A protein surface that combines an exposed strand edge, nonpolar patches and scattered charges poses several chemical problems at once. A partner must satisfy backbone hydrogen bonds, cover hydrocarbon and accommodate ionic groups in a single pose. Such a site on YvoA, an HTH-type transcriptional repressor from Clostridia, was the target of a 93-residue minibinder.

Target sequence: MSSLLASNHQPMYYQLKQLIIDQIQNRELKANDMLPTESEYCRKYGISKAPVRQALSELEAENYIYKIRGKGSFVLSGYIKQKGDCLRSFSEDIIAMGHKPGARLIEQKYVKADKETAKCLNIEDGDEVLKVVRLRYIDDEIYSINYSYFSEARFPKIGEVDFSAVSIMKEIQDRFHSDVTNATVVLEAVATTSEMAKYLERKVGSPLLQMNRTTYFRINQIEQPLEFVRVYFVPDKYKFEVNLTKK

Starting binder sequence: SSSDEDLALLIAAAIAIMIDMKELGMINPEIMEKFRSVIRLAAESERSDDDDDDELSDELREQLQELLDAINRMFSGGDDSDAKMEVRFRFRS

Nothing here was measured: every structure and every effect is a computed prediction. The starting binder laid two helices against the target and paired a strand with its sheet. Each trial made one mutation in the parent sequence, the best binder found up to that point.

The first trial, A13V, enlarged a helix 1 alanine that rested on the target's Leu209. With this mutation, the predicted affinity fell. No reliable pose emerged, possibly because branched valine needed more room than the contact allowed.

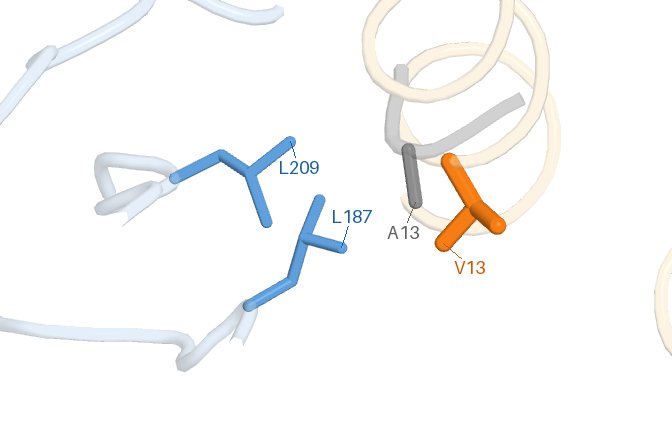
A13V overlaid on the parent pose near Leu187 and Leu209, with the old side chain gray, the new one orange and target residues blue. Throughout, dashed lines are the polar contacts of just the one model drawn; some don't hold up in repeat predictions, and the text doesn't count them.

In the binder's strand, R90K replaced an arginine that paired its backbone with the target's Leu187 and formed a salt bridge to Glu188. The mutation rendered the binder neither more nor less potent in the prediction. Lysine kept the backbone bond and simply lay against Glu188, suggesting that the salt bridge was dispensable.

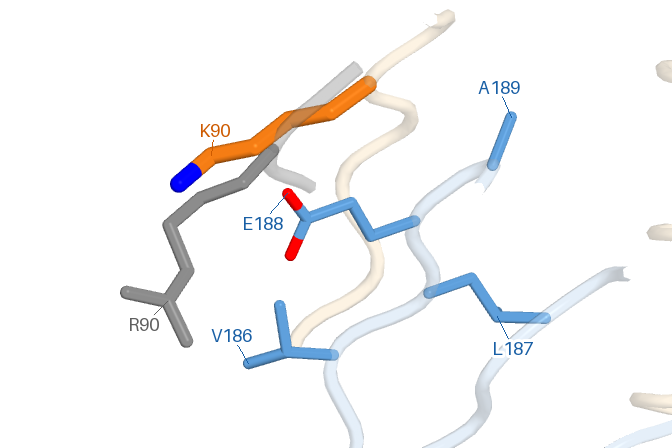
R90K with target residues Val186, Leu187, Glu188 and Ala189.

I39L exchanged isomers in helix 2, where isoleucine contacted the target's Val242. The model indicated a weaker interface. It could not place the binder with confidence, so the position of the side-chain branch may have mattered.

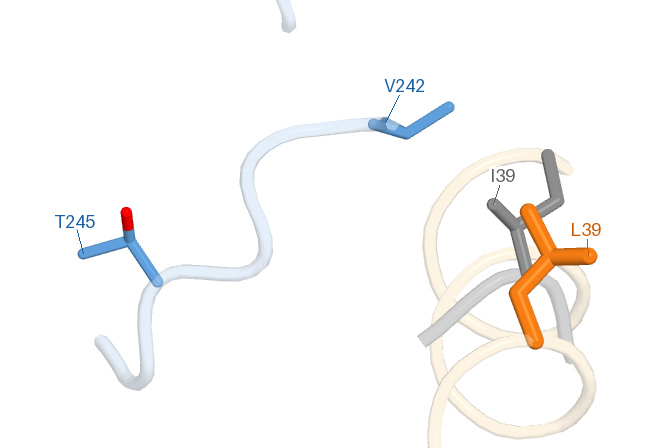
I39L with target residues Val242 and Thr245.

Leu24 of helix 1 lay against the target's Val180 and Arg213. With L24Y, the computed affinity dropped. The pose became uncertain, perhaps because a rigid phenol ring fitted poorly in the space leucine had occupied.

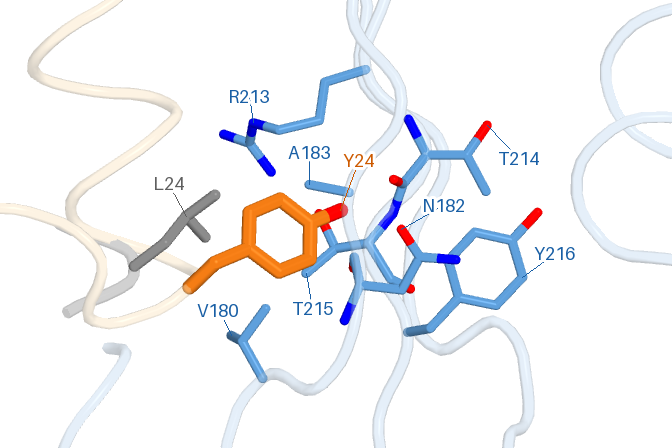
L24Y overlaid on the parent pose near target residues Val180, Arg213 and Thr215.

A42L added bulk at a helix 2 position with no steady target contact. It left the binder predicted to be less potent, and no dependable pose was found. The parent's contacts offered no explanation.

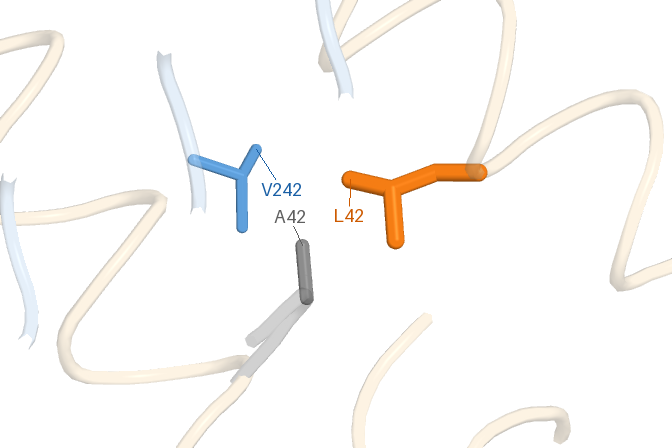
A42L overlaid on the parent pose near the target's Val242.

M26T shortened a loop methionine that grazed the target's Val180 and Ala183. According to the model, the interface weakened. The binder had no well-defined placement; a short, polar threonine may have covered these nonpolar residues poorly.

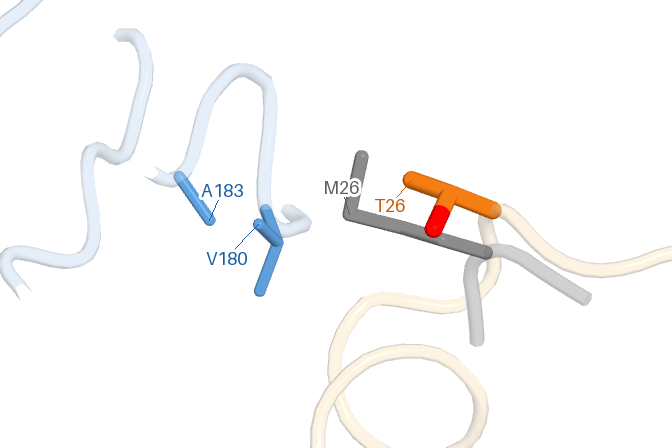
M26T overlaid on the parent pose near target residues Val180 and Ala183.

Pro29, in helix 2, sat against the target's Cys86. With P29K, the expected affinity declined. No convincing pose resulted, and either the loss of the compact ring or the arrival of a charge could have been responsible.

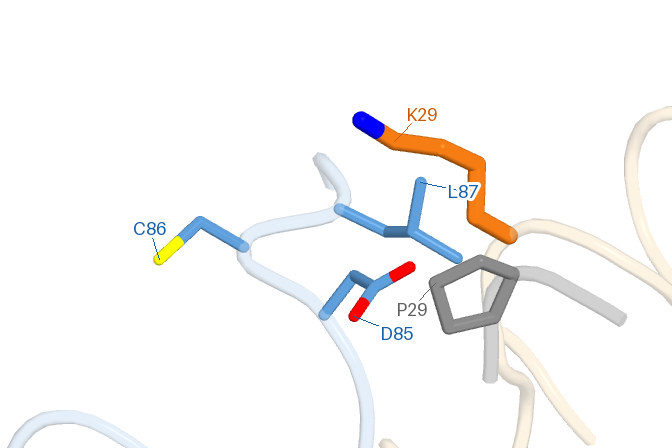
P29K with target residues Asp85, Cys86 and Leu87.

A12V enlarged the helix 1 alanine that met the target's Pro235 and Tyr238. It made the modelled binder less potent. The pose was again unresolved, suggesting that this face of the helix approached too closely to admit valine.

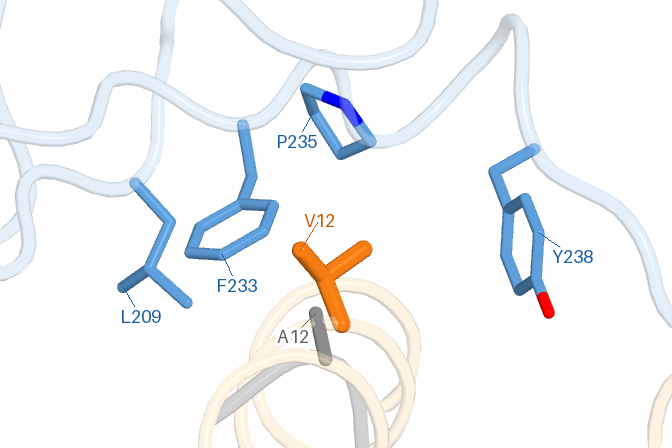
A12V with target residues Leu209, Phe233, Pro235 and Tyr238.

A8D placed a carboxylate on helix 1, where alanine had made no lasting target contact. The model reported a stronger interface. Aspartate formed a salt bridge with the target's Lys239, plausibly putting an unused position to work. The mutation entered the parent sequence.

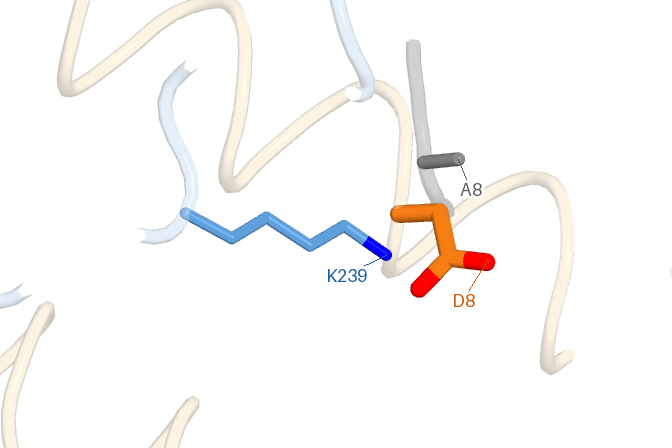
A8D with the target's Lys239.

In this parent, the binder's Met26 lay more fully against the target's Val180 and Ala183. With M26Q, the predicted affinity fell. Glutamine only brushed Asp179 and Val180 of the target, and the pose shifted. The binder's Ile19 gained contact with Tyr143, but its Ala12 left Pro235 and its Lys22 lost Arg88 and Ser89. Together with the threonine result, this suggested a preference for a nonpolar side chain.

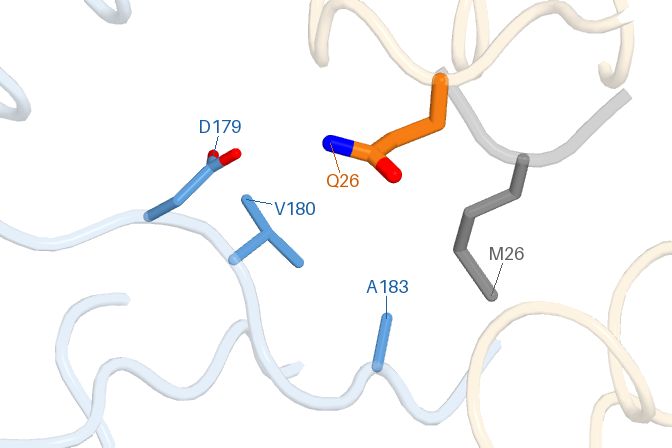
M26Q with target residues Asp179, Val180 and Ala183.

I27M changed the neighboring loop residue, which touched the target's Cys86. It rendered the binder more potent in the calculation. Methionine kept that contact, while the binder's Ile15 gained one with the target's Val242. The flexible, unbranched chain may have let the binder settle more closely, and it was carried forward.

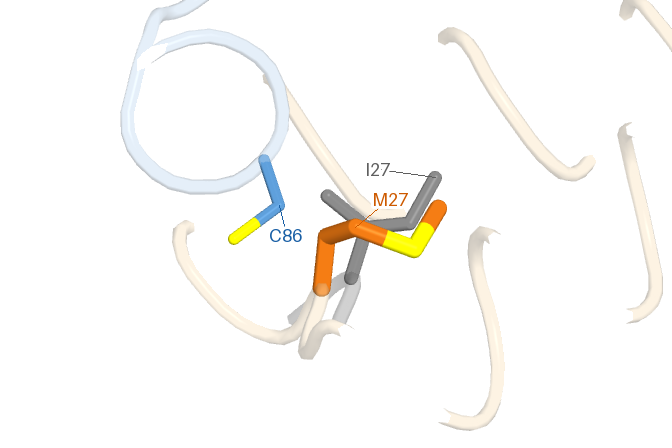
I27M with the target's Cys86.

S45A removed a hydroxyl from helix 2 at a position without steady target contact. The modelled interface was about as strong as before. Alanine also stayed clear of the target. Elsewhere, the binder's Leu9 gained contact with Pro235 while its Ile15 lost Val242, changes that may have offset each other. The parent kept serine.

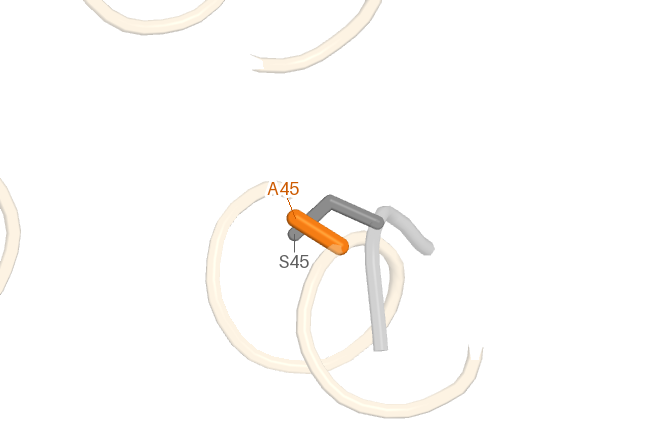
S45A, with no target residue close enough to be drawn.

Phe91, in the loop after the binder's strand, just reached the target's Ala189. With F91Y, the computed affinity rose. Tyrosine made no steady target contact, so any benefit was probably indirect. The pose shifted, bringing the binder's Met18 onto the target's Phe90 and its Lys84 into a salt bridge with Glu223. The binder's Ile15 lost Val242, and its Glu23 lost a hydrogen bond to the Phe90 backbone. Tyrosine joined the parent sequence.

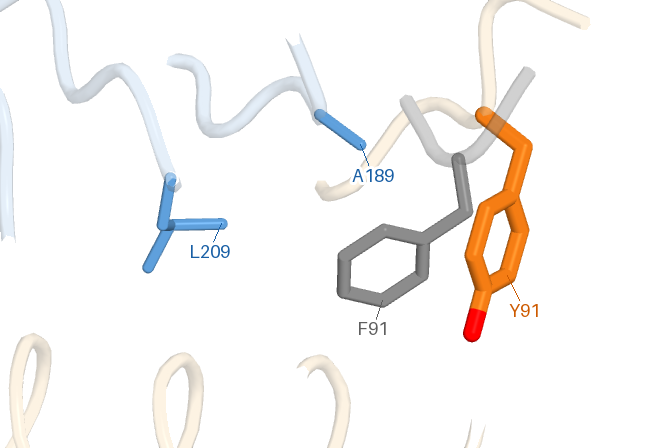
F91Y with target residues Ala189 and Leu209.

K22R exchanged one cation for another in helix 1. The lysine hydrogen-bonded to the target backbone at Asp85 and Arg88, lay against Ser89 and formed a salt bridge with Asp93. The mutation rendered the binder far less potent in the prediction. Arginine held no steady contact, the pose moved, and the binder's Met27, Pro29 and Met32 all left the target's Cys86. A broad, planar guanidinium apparently could not replace the compact ammonium group among these acceptors.

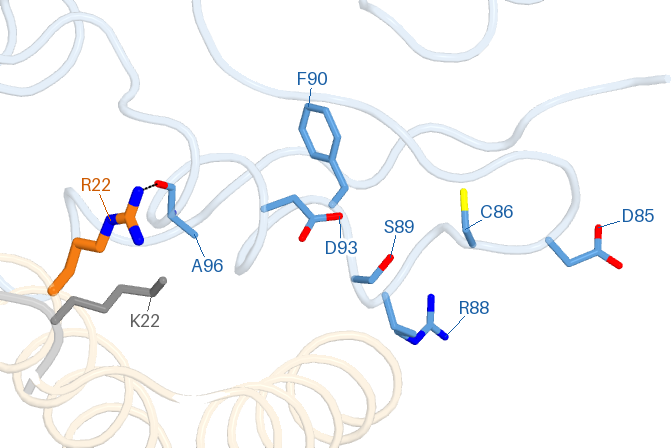
K22R with target residues Asp85, Arg88, Ser89 and Asp93.

A83K lengthened a loop residue just before the binder's strand, where alanine skimmed the target's Val180 and Thr181. The model indicated that it strengthened the interface. Lysine reached the target's Asp179, and the resulting salt bridge probably accounted for the gain. The mutation was retained.

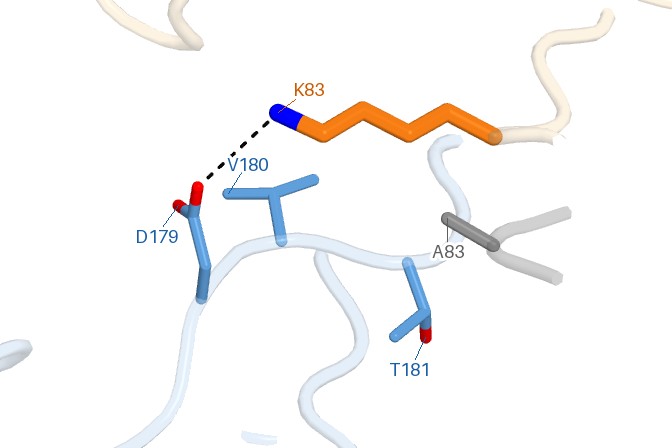
A83K with target residues Asp179, Val180 and Thr181.

E86K reversed the charge of a strand residue whose backbone paired with the target's Ala183 and Val185. The expected affinity stayed about where it was. The pairing persisted, consistent with a position that acted through its main chain. In a shifted pose, the binder's Glu46 gained a salt bridge to the target's Lys239, while its Ile39 left Val242. The parent kept glutamate.

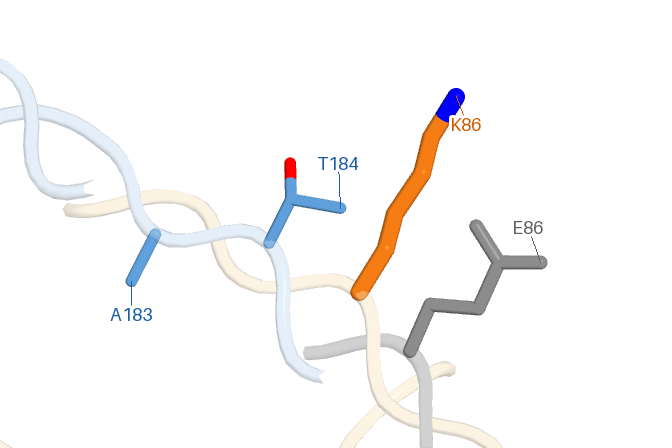
E86K with target residues Ala183 and Thr184.

Asp20 of helix 1 touched the target's Met211 and formed a salt bridge with Arg213. D20T left the binder's predicted potency essentially unchanged. Threonine lost Met211 but lay against Arg213 and hydrogen-bonded to it, while the binder's Leu24 moved from that arginine to Val180. A neutral acceptor seemed an adequate substitute, though the parent kept aspartate.

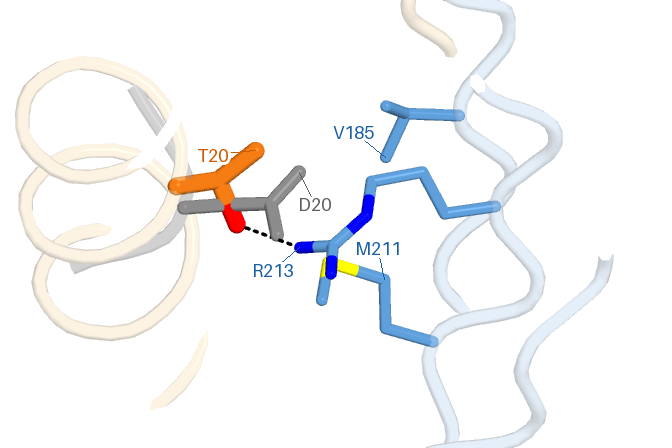
D20T with target residues Val185, Met211 and Arg213.

The best design overall combined A8D, I27M, F91Y and A83K. It had a confidently modelled interface and was predicted to bind far better than the starting sequence.

Final binder sequence: SSSDEDLDLLIAAAIAIMIDMKELGMMNPEIMEKFRSVIRLAAESERSDDDDDDELSDELREQLQELLDAINRMFSGGDDSDKKMEVRFRYRS

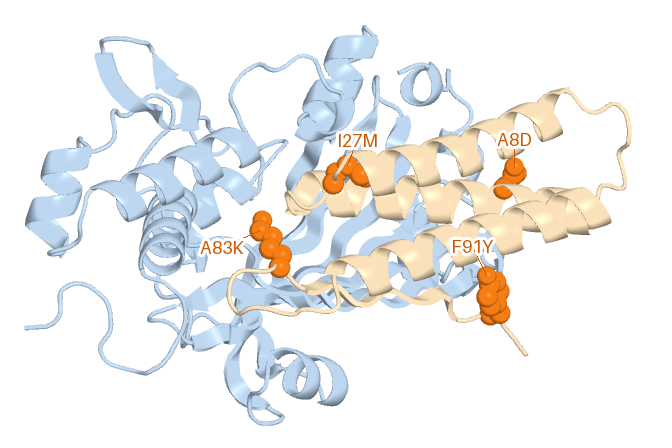
The final complex, with the target pale blue, the binder pale orange and the side chains that differ from the start as orange spheres.

The predictions favored a binder strand whose residues 84, 86, 88 and 90 paired their backbones with the target edge from Thr181 to Leu187, with some latitude in the side chains at 86 and 90. Beside it, helix 1 covered the target's Leu209, Phe233, Pro235, Tyr238 and Phe90 with nonpolar side chains, and alanine was preferred to valine at binder positions 12 and 13. The binder's Met27, Pro29 and Met32 gathered around the target's Cys86, and its Ile39 met Val242.

Among polar groups, the predictions most strongly favored lysine at binder position 22, facing the target's Asp93 and nearby backbone. They also favored an acceptor at 20 for the target's Arg213, lysine at 83 for Asp179, and tyrosine at 91. Aspartate at 8 helped, although its bridge to the target's Lys239 was not a steady feature of the final model. They disfavored larger side chains at binder positions 24 and 42, polar ones at 26, lysine at 29, and even the seemingly conservative choices of leucine at 39 and arginine at 22.